A minibinder against an actinomycete plasmid activator

The target is a plasmid replication, integration and excision activator from Actinomycetes, with the sequence: MAIQKGHRFPMEHADAFPRGLMLLGPIGPDMEFERPNVQKADPATGLRQWAGAVSDPDEPKAKRASFVVTFLAEVQPVPSTPELVAGSGIRMIELEGLTAEPRRMGQGEYTYVGYVYRATGIRGDVNSPAPVSKSSSAPRGETVKAGA

The starting binder, 66 residues long, is: SRREIRRRMRIIRYFLRHHEKGLEEGADYDPDNPDPDPNSPQSQFYRRYKTVRILRRALRELRRQL

This is the structural model for those sequences.
Amino acid sequence: MAIQKGHRFPMEHADAFPRGLMLLGPIGPDMEFERPNVQKADPATGLRQWAGAVSDPDEPKAKRASFVVTFLAEVQPVPSTPELVAGSGIRMIELEGLTAEPRRMGQGEYTYVGYVYRATGIRGDVNSPAPVSKSSSAPRGETVKAGA
Amino acid sequence: SRREIRRRMRIIRYFLRHHEKGLEEGADYDPDNPDPDPNSPQSQFYRRYKTVRILRRALRELRRQL
Repeated sequence: MAIQKGHRFPMEHADAFPRGLMLLGPIGPDMEFERPNVQKADPATGLRQWAGAVSDPDEPKAKRASFVVTFLAEVQPVPSTPELVAGSGIRMIELEGLTAEPRRMGQGEYTYVGYVYRATGIRGDVNSPAPVSKSSSAPRGETVKAGA
Repeated sequence: SRREIRRRMRIIRYFLRHHEKGLEEGADYDPDNPDPDPNSPQSQFYRRYKTVRILRRALRELRRQL
């Protein structure tokens, strides 16, 4: 079987954005163009869409390093990482449930393969605890320092 | 603290230098008007120009706090 167009490839955040990802302002509802009071829903999952403008400094084409991540969640993601400047909404973030969808972008003779990035959340979201680390055997406060 | 402000400035400058180099390549595009197509060269320039403005403002504010 061939991979279908529109397939969303799961990715780890650190693999996609090894130099980090900066949120450039508040994450807000992604509204339908013709009905600006209607929030978009993802047809594949039925979840509401939210949009966050981000910067990736590791993108080799500077013109593609500023883009929008679509968040698929029932509630607006609210990052808990500190703002770099108070009131700005600028924060370093780590995406959860990240997918990349290859998509033909550009127009006419200027087409290329780009990616649509979607995430189900942000690590440490105020409304969601951070995911439990795999096989964490020594939680911060539980580590026994016998002999230490 | 001043150490924390300087750390935040280093992070922002790291991101900013990458985007500033790209502005020279798009000098013929309108910095204030995105194309309806989000993937057009005009829209890419618009977002990059906004990113540079946001990050430059953030640096100025952090410098003011030192």

The site is a stretch of target strands, including Met22, Leu24, Ser55 and Ser66, flanked by one loop carrying Pro57, Ala62 and Lys63 and another carrying Leu84 and Val85. The binder lays two helices across it. All structures and changes in binding described here are computed, not measured. Each candidate is compared with the parent sequence, the best design up to that point.

The first candidate swaps binder Arg47 and Arg48, both in the second helix, to Leu. Arg47 hydrogen-bonds to the backbone of target Ser66, and Arg48 lies against target Ala62 and Lys63. The pair is likely a large improvement. Leu47 rests on target Ala53, Ser66 and Phe67, and Leu48 on Lys63 and Ser66. Removing positive charge beside the target's lysine may help, though the swaps cannot be credited separately. Both enter the parent sequence.

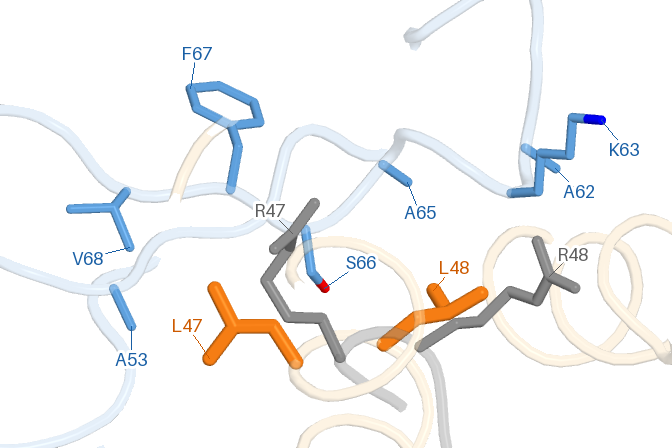
Binder Arg47 to Leu and Arg48 to Leu near target Ala53, Lys63, Ser66 and Phe67, with old side chains gray, new ones orange and target residues blue. Dashes in these pictures mark polar contacts in a single prediction; the text follows the consensus of the predictions, so the two can differ.

The next candidate combines Pro38 to Ser, in the binder's loop, with Ala58 to His, in its second helix. Pro38 touches target Val68, and Ala58 target Val85. The swaps leave a weaker predicted binder and are dropped. Ser38 still meets Val68, while His58 adds target Ser88 and Ile90. The loop may miss proline's stiffness, or the histidine may crowd its surroundings.

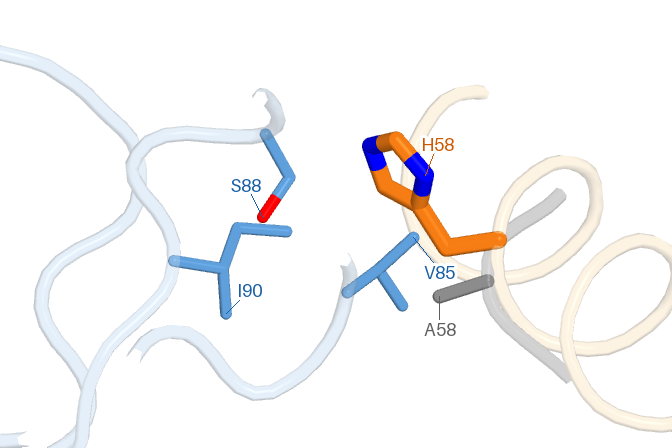
Binder Ala58 to His beside target Val85, Ser88 and Ile90.

In the first helix, Phe15 goes to Tyr and Glu25 to Ile. Phe15 sits on target Met22, Ser55, Pro57 and Met92, and Glu25 hydrogen-bonds to the backbone of target Ala62 and Lys63. As a variant of the parent sequence, this is expected to bind more weakly. Tyr15 keeps the same neighbours but brings a hydroxyl to a largely nonpolar patch, a plausible cost. Ile25 touches Lys63 and cannot make the hydrogen bonds.

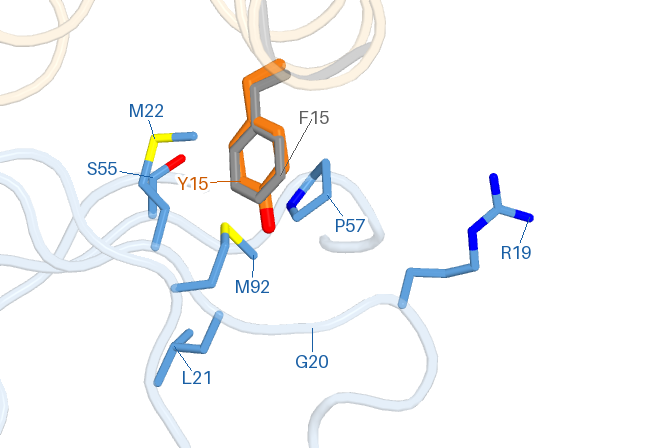
Binder Phe15 to Tyr among target Met22, Ser55, Pro57 and Met92.

Another candidate pairs Pro38 to Val with Leu48 to Met. The proline lies on target Val68, the leucine on target Lys63 and Ser66. With these swaps, the binder is predicted to grip the target less well. Val38 only grazes Val68, and Met48 retains just Lys63. Each replacement is more flexible than the original, which may loosen the fit.

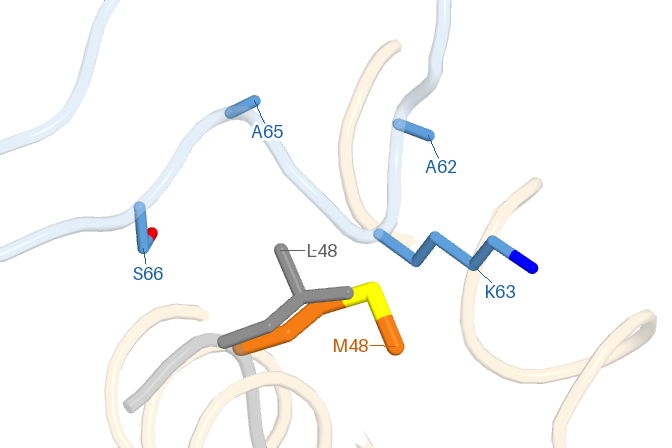
Binder Leu48 to Met near target Lys63 and Ser66.

Near the binder's N-terminus, Arg8 is swapped to Glu and Ile11 to Leu. Arg8 lies along target Leu84 and hydrogen-bonds to the backbone of Glu83 and Leu84, while Ile11 brushes target Met22, Leu84 and Met92. The candidate falls far short of the parent sequence in predicted binding. Both new residues make only faint contact with Leu84. Glutamate cannot donate to backbone carbonyls and brings like charge toward target Glu83, which probably contributes.

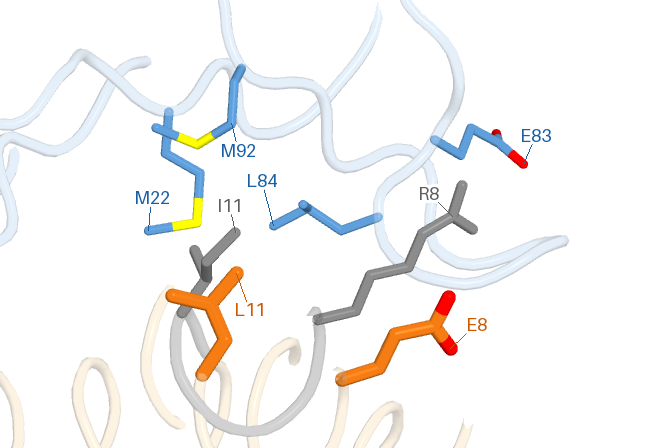
Binder Arg8 to Glu and Ile11 to Leu near target Met22, Glu83, Leu84 and Met92.

Ile11 to Phe comes with Pro41 to Val. The isoleucine sits at the fringe of target Met22, Leu84 and Met92, and the proline, early in the second helix, contacts target Gly106 and Tyr112. Predicted affinity drops sharply. Phe11 settles on Leu84 and Met92, but binder Arg8 no longer lies along Leu84, and Val41 loses Tyr112. The ring may be displacing a useful neighbour.

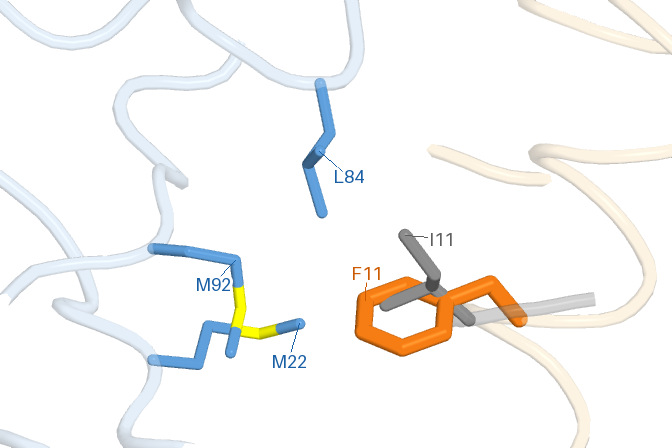
Binder Ile11 to Phe beside target Met22, Leu84 and Met92.

Phe15 to Tyr returns, now with His18 to Gln. Phe15 covers the patch around target Met22 and Met92, and His18 lies on target Pro57 and Ala62, hydrogen-bonding to the backbone of Pro57 and Glu59. This combination is likely a setback. Tyr15 again keeps its neighbours, and Gln18 preserves everything but the Pro57 hydrogen bond. Two weaker candidates sharing Tyr15 cast suspicion on its hydroxyl, without isolating it.

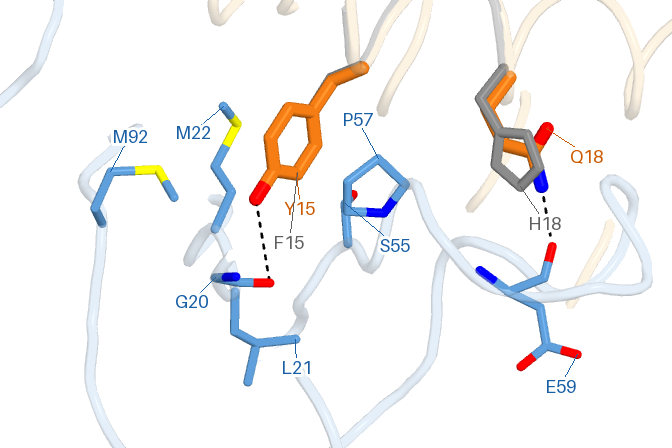
Binder Phe15 to Tyr and His18 to Gln near target Met22, Pro57, Glu59 and Met92.

Arg8 to Met is then paired with Leu55 to Asp. Arg8 holds the backbone of target Glu83 and Leu84, and Leu55, in the second helix, rests on target Met22. The swaps leave the binder much weaker in the prediction, and its pose shifts. Met8 touches Leu84 without hydrogen bonding, and Asp55 hardly reaches Met22. Both the lost bonds and a charge facing nonpolar surface are plausible costs.

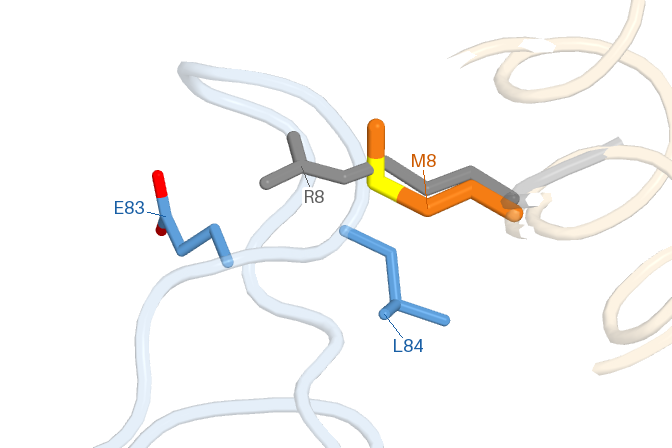
Binder Arg8 to Met beside target Glu83 and Leu84.

The following candidate swaps His19 to Asn and Leu55 to Met. His19 hydrogen-bonds to target Ser55 and touches Ala65, while binder Leu55 contacts target Met22. This variant of the parent sequence is predicted to be a stronger binder. Asn19 hydrogen-bonds to both Ser55 and Ser66 of the target, and Met55 stays on Met22. A compact amide that can donate and accept seems well suited to paired serines, though the methionine may share the credit. The parent sequence takes on both swaps.

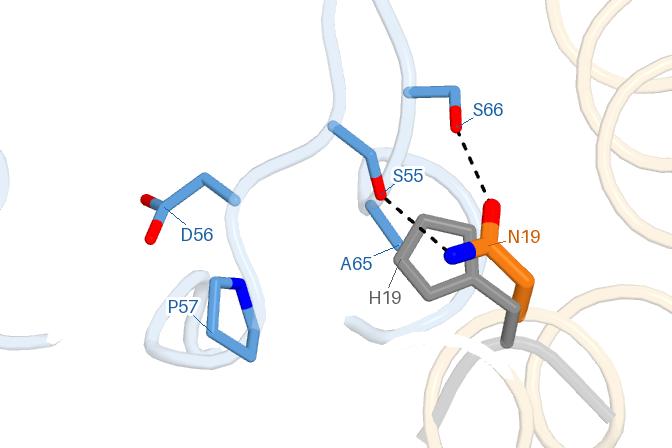
Binder His19 to Asn near target Ser55, Ala65 and Ser66.

His18 to Lys is combined with Leu47 back to Arg. His18 now lies on target Pro57, Ala62 and Ala65 and bonds to the Glu59 backbone; Leu47 covers target Ala53, Ser66 and Phe67. With these swaps, the modelled grip is about the same, and the parent sequence stays. Lys18 reproduces the histidine's contacts, and Arg47 regains its backbone bond to Ser66 while touching Phe67 and Val68. This tolerance suggests that the earlier gain owes more to position 48.

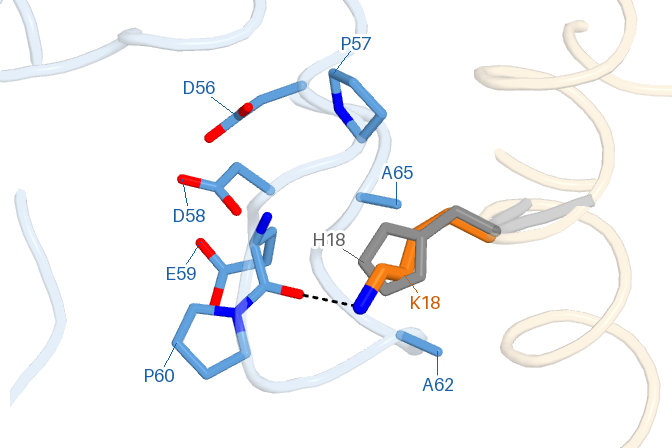
Binder His18 to Lys near target Pro57, Glu59, Ala62 and Ala65.

Next come Gly22 to Leu, in the first helix, and Leu62 to Tyr, in the second. Gly22 just skirts target Ala62 and Lys63, and Leu62 rests on target Val85. In predicted binding, the candidate trails the parent sequence by a wide margin. Leu22 meets target Lys61 and Ala62, and Tyr62 hydrogen-bonds to the backbone of target Leu84. The pose shifts, and binder Arg8 loses its own bond to Leu84, so the added bulk may be forcing a poorer seating.

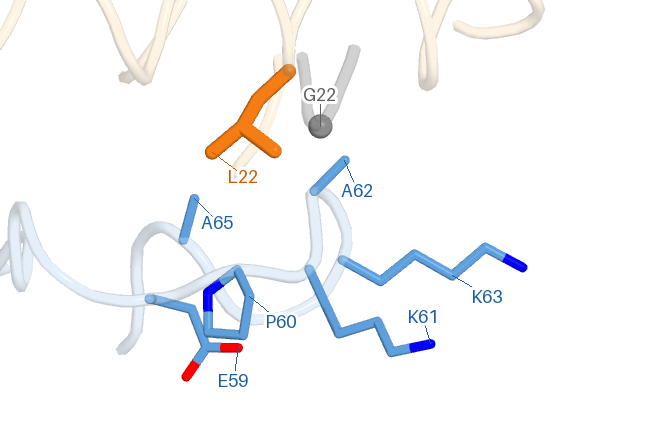
Binder Gly22 to Leu beside target Lys61, Ala62 and Lys63.

Gly22 to Leu also appears with Leu48 to Glu. Both old residues face the same target loop, the glycine lightly touching Ala62 and Lys63, the leucine lying on Lys63. Predicted affinity is diminished. Leu22 now contacts target Arg64 and Ala65, and Glu48 hydrogen-bonds to the backbone of Ala65 and Ser66. Binder His18 and Lys21 lose hold of target Ala62, suggesting that the new contacts come at the expense of the loop's existing fit.

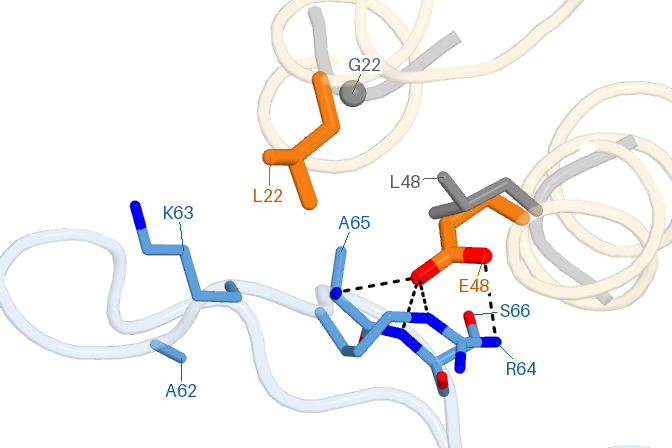
Binder Leu48 to Glu and Gly22 to Leu along target Ala62 to Ser66.

A further candidate swaps His18 to Glu and Glu61 to Asp. His18 bonds to the backbone of target Glu59 amid Pro57, Ala62 and Ala65, and Glu61 touches target Val85. The pair is likely a wash and is not kept. Glu18 retains the packing without the hydrogen bond, and the shorter Asp61 scarcely reaches Val85. Neither that bond nor the charge at position 18 appears decisive.

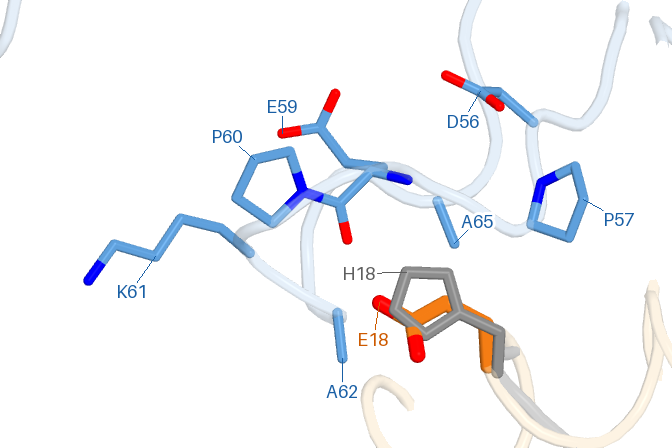
Binder His18 to Glu near target Pro57, Glu59, Ala62 and Ala65.

Phe15 to Met is tried with Leu47 to Ala. Phe15 spans target Met22, Ser55, Pro57 and Met92, and Leu47 spans target Ala53, Ser66 and Phe67. The swaps leave an about equally good predicted binder, so the parent sequence stands. Met15 keeps all but Met92, and Ala47 keeps only Ser66. Position 15 seems to need nonpolar bulk more than a ring, while position 47 again looks permissive.

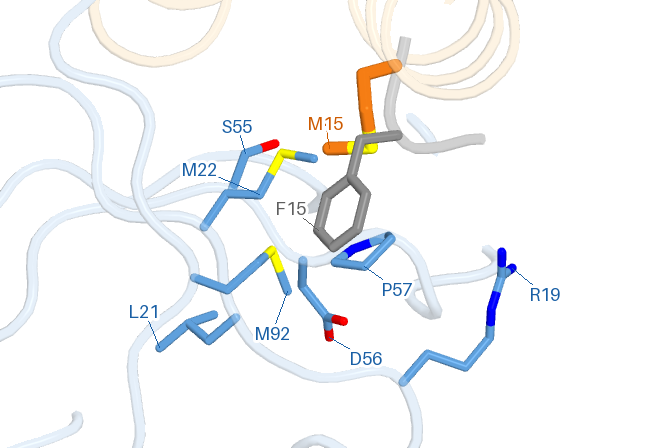
Binder Phe15 to Met among target Met22, Ser55, Pro57 and Met92.

Arg8 to Asn is paired with Ala58 to Ile. Arg8 lies on target Leu84 and bonds to its backbone, and Ala58 touches target Val85. As a variant of the parent sequence, this is computed to be a far weaker binder. Asn8 keeps both interactions, and Ile58 adds target Ser88 and Ile90, so local contacts do not explain the result. Arginine's reach or charge may matter, or the isoleucine may act as a wedge: binder Thr51 loses its hydrogen bond to target Ser66.

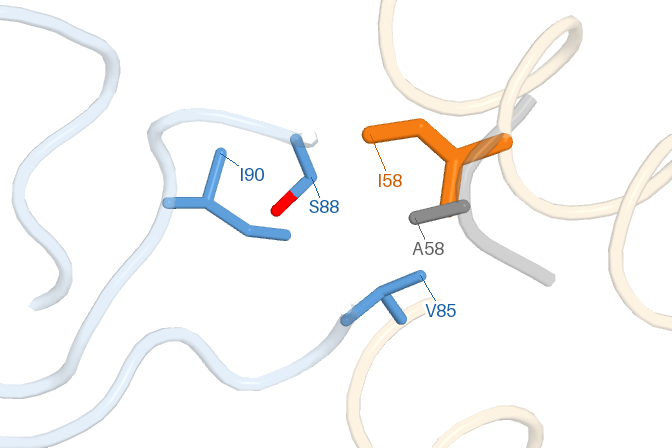
Binder Ala58 to Ile beside target Val85, Ser88 and Ile90.

Lys21 to Tyr comes with Gly22 to His. The lysine rests on target Ala62, and the glycine lightly touches Ala62 and Lys63. With these swaps, the binder's predicted grip is much worse. His22 takes over Ala62, and Tyr21 finds no lasting partner. Further along the helix, binder Phe15 loses target Met92 and His18 loses target Pro57, consistent with bulk at position 22 unsettling the helix on the site.

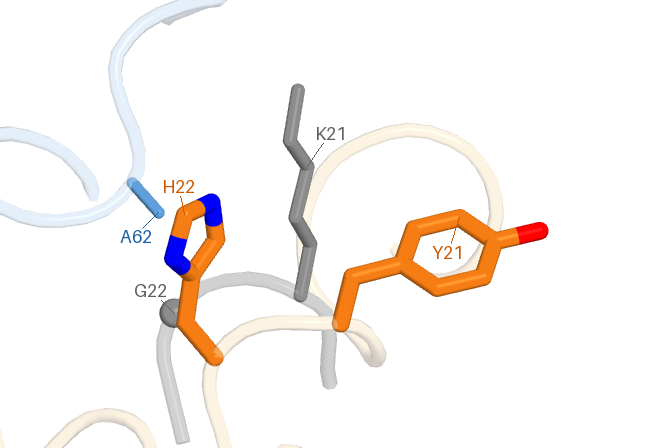
Binder Gly22 to His and Lys21 to Tyr near target Ala62, with the old binder overlaid on the new pose.

The best design carries Asn19, Leu47, Leu48 and Met55. It is predicted to bind far better than the starting binder, with a confidently modelled interface. Its sequence is: SRREIRRRMRIIRYFLRHNEKGLEEGADYDPDNPDPDPNSPQSQFYLLYKTVRIMRRALRELRRQL

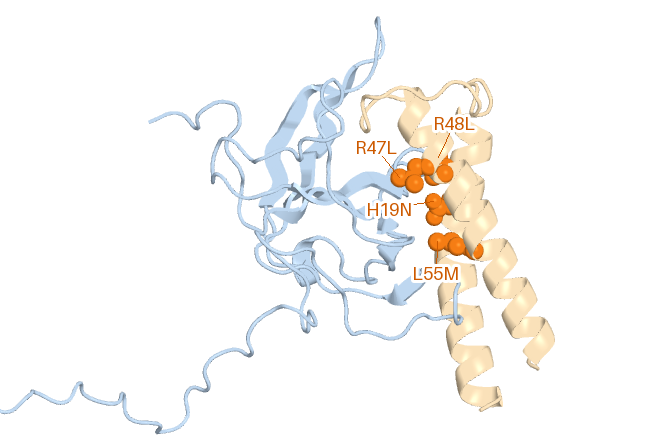
The final complex, with the target pale blue, the binder pale orange and the side chains that differ from the start as orange spheres.

Because every candidate carries two swaps, the lessons for single positions are inferences. The predictions favor Arg at binder position 8, against target Leu84, and a nonpolar Phe or Met at 15, over the patch around target Met22 and Pro57. They favor Asn at 19, bridging target Ser55 and Ser66, Leu at 48 beside target Lys63, and a nonpolar side chain such as Met at 55, on target Met22. Binder Thr51, hydrogen-bonded to target Ser66, and Ile12, on target Leu84 and Ile90, also contribute contacts but are never varied. Positions 18 and 47 accept quite different side chains.

The predictions disfavor replacing Arg8, Pro38 or Leu48, putting Tyr at 15 or Asp at 55, and enlarging Ile11, Gly22 or Ala58. Larger residues at those last positions gain contacts, yet every candidate carrying one is predicted to bind more weakly. This target appears to reward helices that sit close, with small residues where its loops approach.